# Design review: an antibody Fv against a Bacteroidaceae DUF4248 protein

The target is a DUF4248 domain-containing protein from Bacteroidaceae, possibly represented here by just one domain.

Target sequence: MKELIEEKKFEMRAYDKVELALLYCPGRSAESALKTLMRWIKQCQPLMQALGGIGYNVRRHRFLRQEVEQIVRHLGEP

Starting Fv: VH: QVQLVQSGAEVKKPGASVKVSCKAFGYTFTDHRMHWVRQAPGQGLEWVGWIRPERGYARYAQKFQGRVTMTRDTSISTAYMELSRLRSDDTAVYYCARGEYPPSRALSSWGQGTMVTVSS VL: DIQMTQSPSSVSASVGDRVTIACQASQYIGDPLNWYQQRPGKAPQLLIYAASNLQSGVPSRFSGSGSGTDFTLTINSLQPEDFATYYCQQSFSAPFTFGGGTKLEIK

Co-folded model of the target and the binder:
């Protein structure tokens, strides 16, 4: 009953998009988690503006460290 | 429209355990984290933890680690918080509250509270 | 854990006054900062989410500002029903800690 859950402390670094998505949405499939995280990002206009300002590339499979910093600043840590 | 209805007041002796329930209405129970927050008489609000109802993953404030267990039954849209090895300073009103999606993650709907009194 | 420091711990003011309540985080938290109102004997109610967004149904005399570490809640033209205790809460990183509260008393 206590066997649970020391969640690992979140590290500010670059992540594969799916990797970060699964931190925000644990227990979902990779596809579902990614779709959900991307929806939250797109719906947050200040975050989209911040990402655009640092050259965010929607086609890249990874979030760079600077992009993760902006995501976390607007959405909170996973 | 969203409503959280909690179980009734409890009186316990030191060393016992208590399990408080929180039944959710008006939304898809598995779509939102359920938080637990307590408030000792005359004191401020203290975050206890949350549960993600879909798979039952929980996170607890360090202060409660080892004494609190959060569970749920998705078939009846109900979350539970169990606190063991009770002490007199666990006397408080215990609230459940629905967490919102990012970016706010605010506690938008609260249960009515469950008074838990620990006395000999 | 992130500590949230509210000030003042209590304030007494008159109807029609402007009241400002401060909340400071012990480290950077960005925008996930929420404000709650709790009337005596009642559960808390969400007022402001993500620093500055007014929750549906909350009167426009309430406003929030700040980002990063320093946040304020402002009540313009204080009304008798605003007698309550106010809490800030960071929702940046678990545990989602609350400030110590500010009790607003109306003269």
């Amino acid at each position: 009953m206590k066997e649970l859950i020391e969640e690992k402390k979140f590290e500010m670094r670059a992540y594969d998009k799916v990797e970060l998505a699964l931190l925000y949405c644990p227990g979902r499939s990779a596809e579902s988690a990614l779709k959900t995280l991307m929806r939250w990002i797109k719906q947050c206009q200040p975050l989209m503006q911040a990402l655009g300002g640092i050259g965010y590339n929607v086609r890249r499979h990874r979030f760079l460290r600077q992009e993760v910093e902006q995501i976390v600043r607007h959405l909170g840590e996973p | 429209q969203v409503q959280l209805v909690q179980s009734g007041a409890e009186v316990k002796k030191p060393g016992a355990s208590v399990k408080v329930s929180c039944k959710a209405f008006g939304y898809t129970f598995t779509d939102h984290r359920m938080h637990w927050v307590r408030q000792a008489p005359g004191q401020g609000l203290e975050w206890v933890g949350w549960i993600r109802p879909e798979r039952g993953y929980a996170r607890y404030a360090q202060k409660f680690q080892g004494r609190v267990t959060m569970t749920r039954d998705t078939s009846i849209s109900t979350a539970y918080m169990e606190l063991s090895r009770l002490r007199s300073d666990d006397t408080a009103v215990y609230y459940c509250a629905r967490g919102e999606y990012p970016p706010s993650r605010a506690l938008s709907s609260w249960g009515q509270g469950t008074m838990v009194t620990v006395s000999s | 854990d992130i500590q949230m420091t509210q000030s003042p711990s209590s304030v007494s003011a008159s109807v029609g006054d402007r009241v400002t309540i401060a909340c400071q985080a012990s480290q950077y938290i960005g925008d996930p900062l929420n404000w709650y109102q709790q009337r005596p004997g009642k559960a808390p109610q969400l007022l402001i989410y993500a620093a500055s967004n007014l929750q549906s149904g909350v009167p426009s005399r309430f406003s929030g500002s700040g980002s990063g570490t320093d946040f304020t809640l402002t009540i313009n033209s204080l009304q008798p029903e605003d007698f309550a205790t106010y809490y800030c809460q960071q929702s940046f990183s678990a545990p989602f800690t609350f400030g110590g509260g500010t009790k607003l008393e109306i003269k």

The site spans the target's Tyr24 to Arg28 segment, helical Arg39 and Trp40 with nearby Cys44, and a helix end, Val72 to Leu75, that leads into the Gly76 to Pro78 tail.

Binder residues are marked HC (heavy chain) or LC (light chain), and unmarked residues are the target's. Numbering is sequential along each chain. Every variant is built on and compared with the template, the best design so far. All structures and effects here are predicted, and none is measured.

## LC p.Pro32Ala + LC p.Phe92Arg

LC Pro32 grazes Arg73 through Gly76, while LC Phe92 rests against Val72 and Gly76 and shares a backbone hydrogen bond with Glu77. With this pair, predicted binding suffers. No reliable binding geometry emerges, so contacts cannot explain the loss or assign it to either edit.

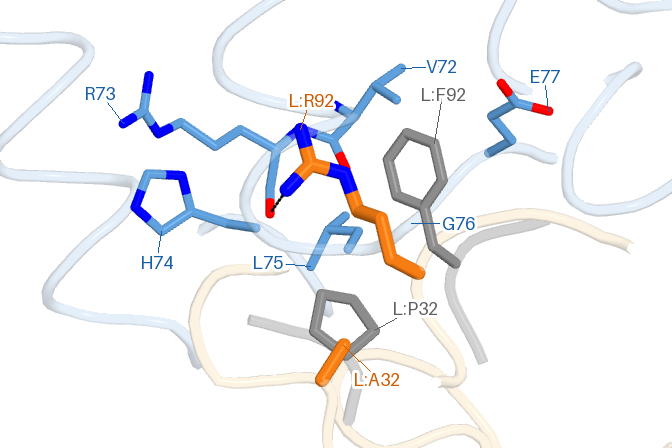
LC p.Pro32Ala + LC p.Phe92Arg, with old side chains gray, new ones orange and target Val72 through Glu77 blue. The close-ups each come from a single predicted structure, whose polar contacts are dashed; the discussion ignores those that don't recur across predictions.

## HC p.Arg105His + LC p.Ser93Gly

HC Arg105 lies against Gly76 and hydrogen-bonds to the backbone of Leu75 and Glu77. LC Ser93 also hydrogen-bonds to Glu77. The combination is a large loss for predicted binding. The Fv cannot be placed with confidence, perhaps because both edits remove side chains that hold the target's tail.

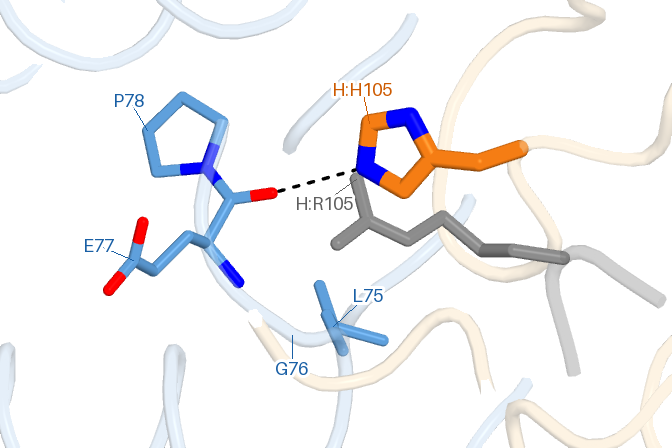
HC p.Arg105His beside target Leu75 through Pro78.

## HC p.Arg52Asp + HC p.Arg55His

In CDR-H2, HC Arg52 hydrogen-bonds to the Tyr24 backbone and touches Pro26, while HC Arg55 meets Gly27. I'd call this pair a big winner for predicted binding, and it becomes the template.

HC Asp52 forms a salt bridge with Arg28, and HC His55 lies against Gly27 and Arg28. The Fv shifts, and HC Arg33 takes over the Tyr24 backbone bond. HC Pro103 loses its packing and HC Arg105 its hydrogen bond at Leu75, and LC Tyr28 stops packing against Arg73. Replacing positive charges near Arg28 with a complementary acid plausibly outweighs these losses, though neither edit is tested alone.

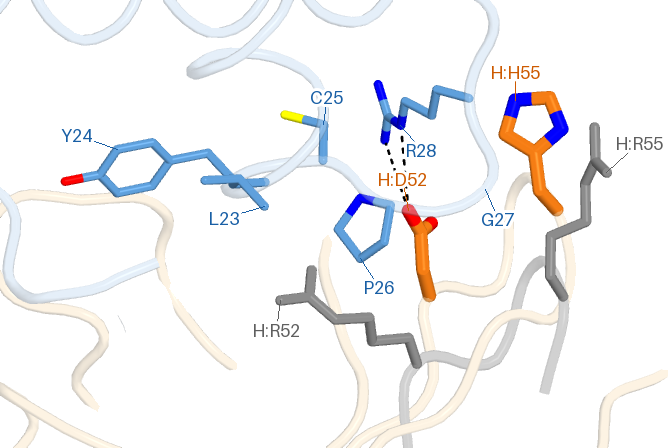
HC p.Arg52Asp + HC p.Arg55His beside target Leu23 through Arg28.

## LC p.Pro32Asp + LC p.Ser93Asn

LC Pro32 brushes Arg73, His74 and Gly76, and LC Ser93 hydrogen-bonds to Glu77. When these edits are modeled, the complex is strongly destabilized. There is no dependable structure to inspect. An acid may be unwelcome beside the backbone carbonyls at the helix end, or asparagine may fit Glu77 less well than serine.

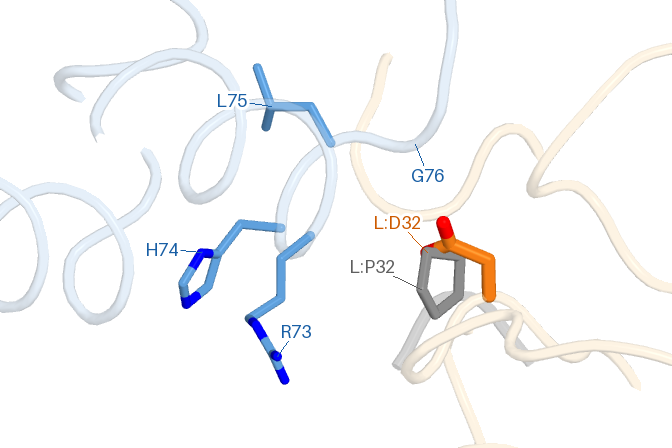
LC p.Pro32Asp beside target Arg73 through Gly76.

## HC p.Arg59Lys + HC p.Pro103Val

In this template, HC Arg59 hydrogen-bonds to the Pro78 backbone and HC Pro103 sits against Cys44. Introducing both edits is expected to leave binding about the same, so the template stays.

HC Lys59 forms a salt bridge with Glu7, while HC Val103 only skims His74 and Leu75. LC Asp31 gains a backbone hydrogen bond with Arg73, and HC Pro102 loses Leu75. The gains and losses may simply cancel.

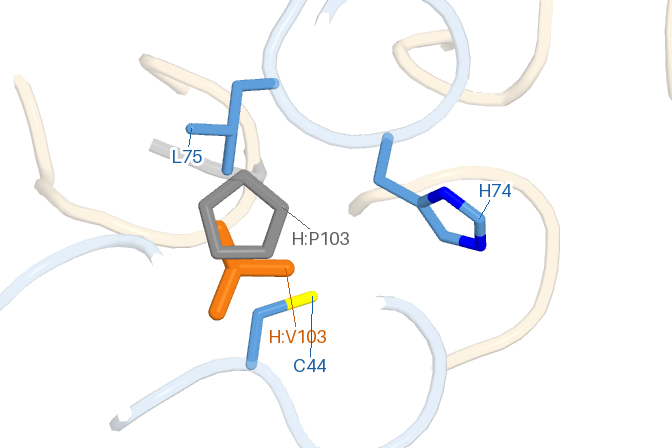
HC p.Pro103Val with target Cys44, His74 and Leu75.

## HC p.Pro102Trp

HC Pro102, in CDR-H3, nestles against Trp40 and Leu75. Set against the template, this variant is inferior in predicted binding. HC Trp102 contacts Gln43 and Cys44 instead, and LC Asp31 gains a backbone bond with Arg73. The indole is probably too large for the spot where proline touches both hydrophobic residues.

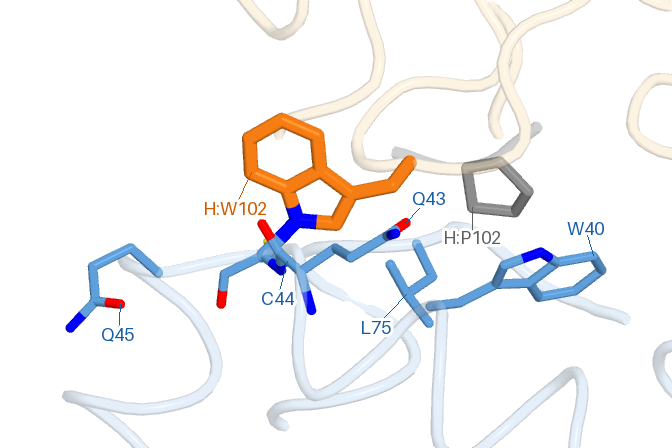
HC p.Pro102Trp with target Trp40, Gln43, Cys44 and Leu75.

## HC p.Arg105Ser

HC Arg105 reaches from CDR-H3 to Gly76 and the Glu77 backbone. With serine here, computed binding suffers. HC Ser105 makes no lasting target contact, and HC Pro103 regaining Leu75 does not compensate. Serine appears too short to deliver a hydrogen bond to the tail.

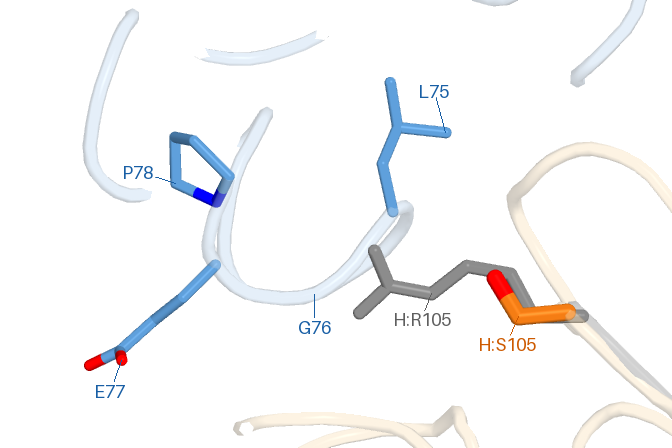
HC p.Arg105Ser beside target Leu75 through Pro78.

## HC p.Glu54Trp + LC p.Phe92Ser

HC Glu54 only just reaches Arg28, whereas LC Phe92 covers Val72, Gly76 and Glu77. This pair is a large loss for modeled binding.

LC Ser92 keeps the backbone bond with Glu77 but none of the ring's packing. HC Trp54 settles against Arg28 as HC His55 loses that contact, while HC Pro103 picks up Leu75 and LC Tyr28 packs against Arg73. The missing phenyl ring is a likely cause, although the tryptophan may contribute.

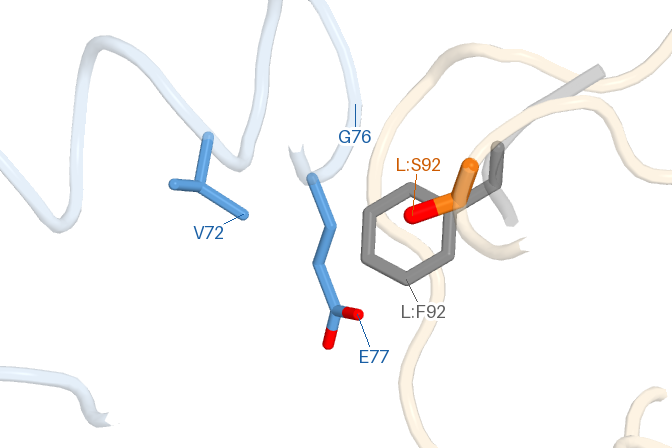
LC p.Phe92Ser with target Val72, Gly76 and Glu77.

## LC p.Phe92Ile

This edit changes only the CDR-L3 ring lying over Val72, Gly76 and Glu77. I'd call it a heavy loser for predicted binding. LC Ile92 retains the Glu77 backbone bond but loses the packing. Hydrophobicity alone seems insufficient: a flat ring can probably lie across the glycine backbone in a way that a branched side chain cannot.

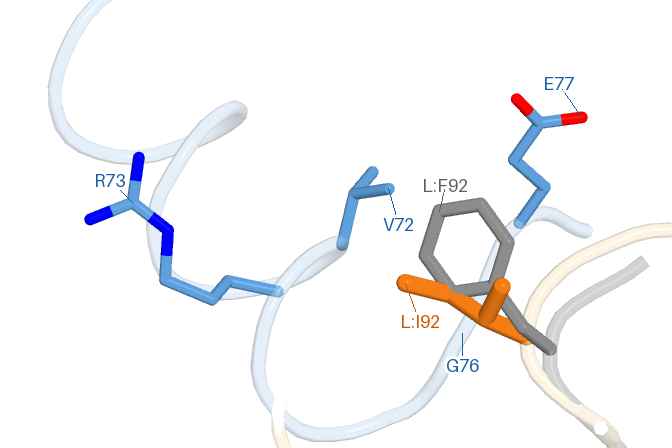
LC p.Phe92Ile with target Val72, Arg73, Gly76 and Glu77.

## HC p.Tyr101Glu

HC Tyr101, in CDR-H3, leans on Trp40. When glutamate is modeled here, the complex is stabilized, and the variant becomes the template. HC Glu101 still rests against Trp40, now also hydrogen-bonding to it and forming a salt bridge with Arg39. The gain likely comes from satisfying these polar partners without giving up the packing.

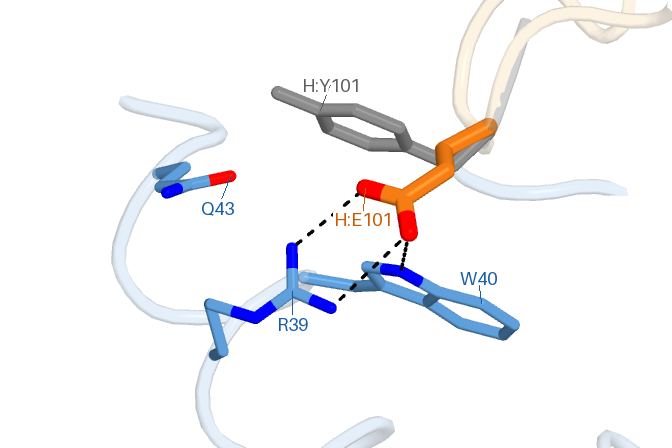
HC p.Tyr101Glu with target Arg39, Trp40 and Gln43.

## HC p.Tyr57Val + HC p.Arg105Lys

HC Tyr57 sits on Pro26, and HC Arg105 engages Gly76 and the Glu77 backbone. Introducing this pair is predicted to lower binding.

HC Val57 still touches Pro26. HC Lys105 hydrogen-bonds to the backbone of Leu75 and Glu77 but no longer lies against Gly76, and HC Pro103 regains Leu75. Arginine's flat guanidinium may matter beyond hydrogen bonding, or valine may cover Pro26 less well than a ring does.

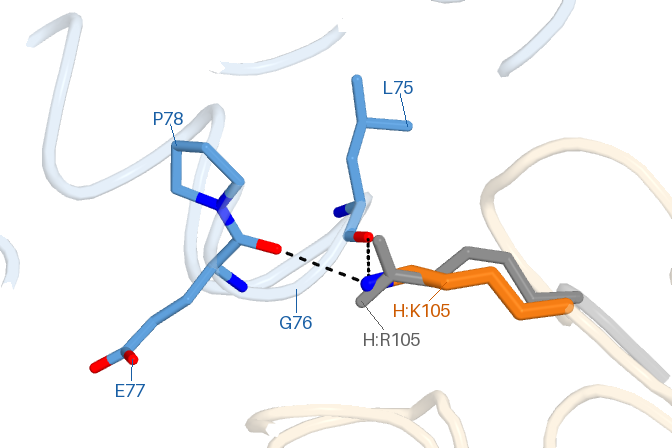
HC p.Arg105Lys beside target Leu75 through Pro78.

## HC p.His55Thr + LC p.Pro32His

HC His55 contacts Gly27 and Arg28, while LC Pro32, in CDR-L1, only grazes Arg73 and Gly76. Compared with the template, this variant is superior in predicted binding, and both edits carry forward.

LC His32 hydrogen-bonds to the Arg73 backbone and presses against Leu75, though LC Tyr28 loses a hydrogen bond to Arg73. HC Thr55 keeps the histidine's partners, and HC Glu54 now packs against Arg28. A firmer hold on the helix end is a plausible reason, but the credit belongs to the pair.

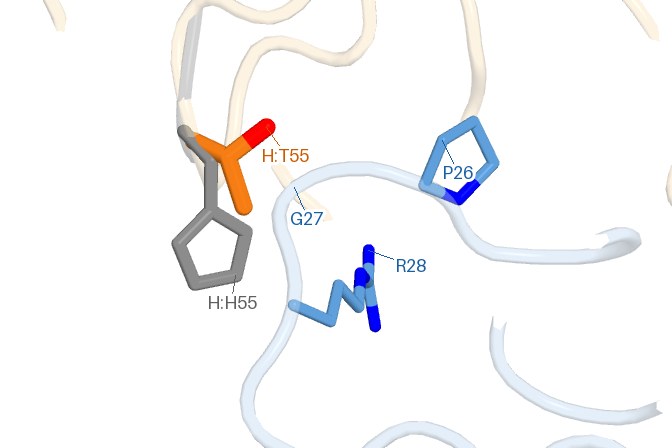
HC p.His55Thr with target Pro26, Gly27 and Arg28.

## HC p.Thr30Ile

HC Thr30, in CDR-H1, has only a glancing contact with Arg28. On this edit, predicted binding is essentially unaffected, and the template stays. HC Ile30 remains just as peripheral, which probably explains the tolerance. Nearby, HC Glu54 trades its packing against Arg28 for a salt bridge.

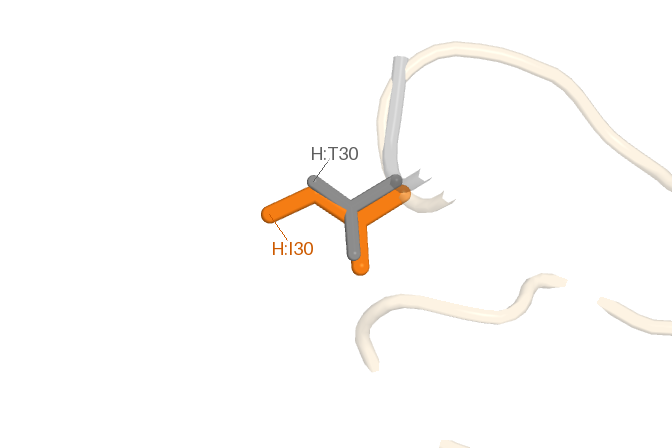
HC p.Thr30Ile, with no target residue near enough to draw.

## HC p.Arg105Gly + LC p.His32Phe

HC Arg105 holds Gly76 and the Glu77 backbone, and LC His32 holds Leu75 and the Arg73 backbone. Together, the edits are a loss for computed binding.

HC Gly105 has no stable contact. LC Phe32 lies along His74, Leu75 and Gly76, but its ring cannot donate histidine's hydrogen bond. HC Arg59 also loses its bond to Pro78. Lost bonds to the target backbone may explain the decline, with each edit's share unresolved.

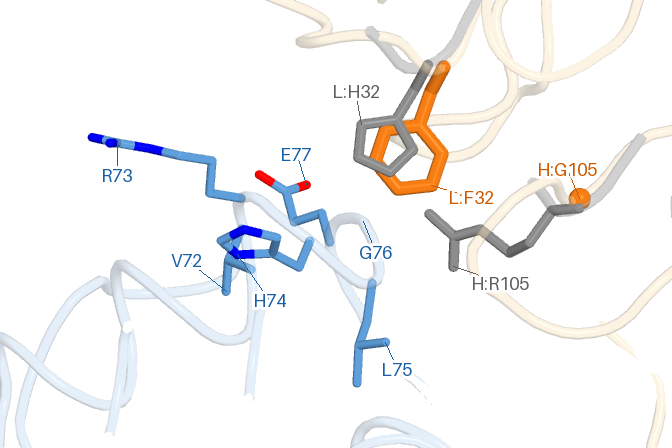
HC p.Arg105Gly + LC p.His32Phe beside target Val72 through Glu77.

## HC p.Glu101Lys + HC p.Arg105Gln

HC Glu101 pairs with Arg39 and Trp40, and HC Arg105 with Gly76 and Glu77. I'd call this combination a loser for predicted binding. HC Lys101 keeps only the packing against Trp40, and HC Gln105 merely brushes Leu75. A positive charge near Arg39 and a looser hold on the tail could both contribute.

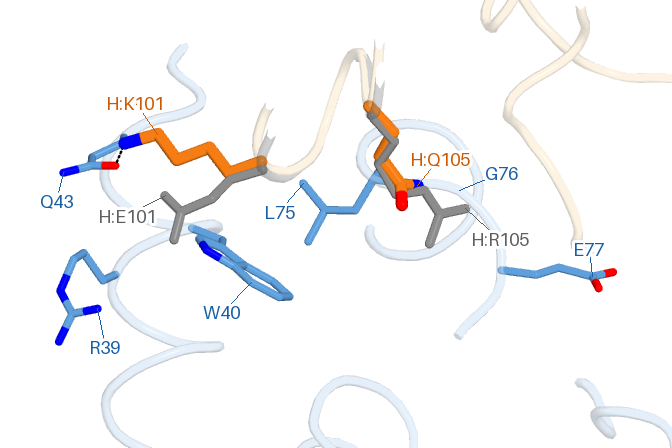
HC p.Glu101Lys + HC p.Arg105Gln with target Arg39, Trp40 and Leu75 through Glu77.

## HC p.Tyr57Phe

HC Tyr57 now rests on both Pro26 and Gly27. When phenylalanine is modeled, the complex is about as stable as before, and the template is retained. HC Phe57 keeps Pro26 but not Gly27, suggesting that the hydroxyl adds little.

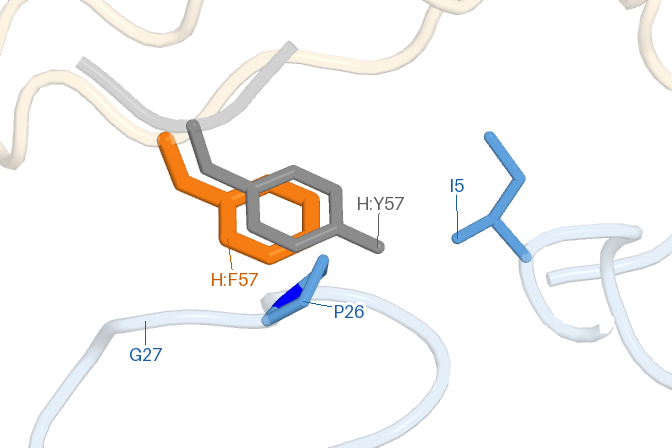
HC p.Tyr57Phe with target Ile5, Pro26 and Gly27.

## The resulting design

The best design carries HC p.Arg52Asp + HC p.Arg55Thr + HC p.Tyr101Glu + LC p.Pro32His. Its predicted binding is far better than that of the starting Fv, and its interface is modeled with confidence.

Final Fv: VH: QVQLVQSGAEVKKPGASVKVSCKAFGYTFTDHRMHWVRQAPGQGLEWVGWIDPETGYARYAQKFQGRVTMTRDTSISTAYMELSRLRSDDTAVYYCARGEEPPSRALSSWGQGTMVTVSS VL: DIQMTQSPSSVSASVGDRVTIACQASQYIGDHLNWYQQRPGKAPQLLIYAASNLQSGVPSRFSGSGSGTDFTLTINSLQPEDFATYYCQQSFSAPFTFGGGTKLEIK

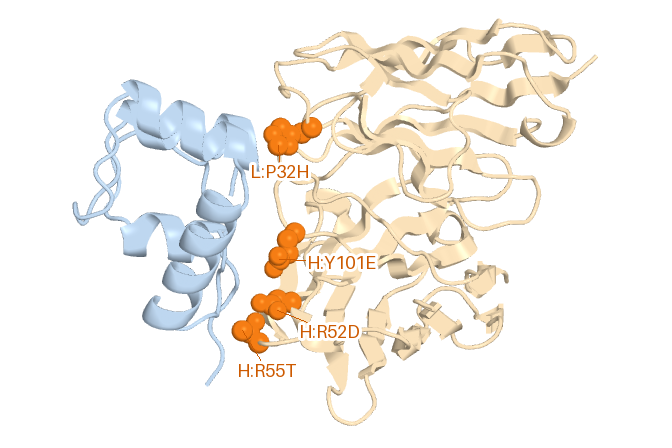
The whole complex, with the target pale blue, the binder pale orange and side chains that differ from the start as orange spheres.

## What this target wants from a binder

The predictions favor acids facing the target's Arg28 and Arg39. HC Glu101, which serves both Arg39 and Trp40, is supported by a single edit, while HC Asp52 opposite Arg28 is supported as part of a pair. Beside it, the favored designs have threonine or histidine at HC 55 and an aromatic ring, tyrosine or phenylalanine, at HC 57 over Pro26.

At the helix end and tail, the predictions favor the flat ring of LC Phe92 over Val72 and Gly76, compact HC Pro102 against Trp40 and Leu75, and long HC Arg105 reaching the Glu77 backbone. Hydrogen bonds from LC His32 to the Arg73 backbone and from LC Ser93 to Glu77 also look useful, though only paired edits support them.

The changes to avoid are serine or isoleucine in place of LC Phe92, a bulky ring at HC 102 and shortening of HC Arg105. Paired edits also caution against arginine at LC 92, an acid at LC 32 and positive charge at HC 52 or HC 101.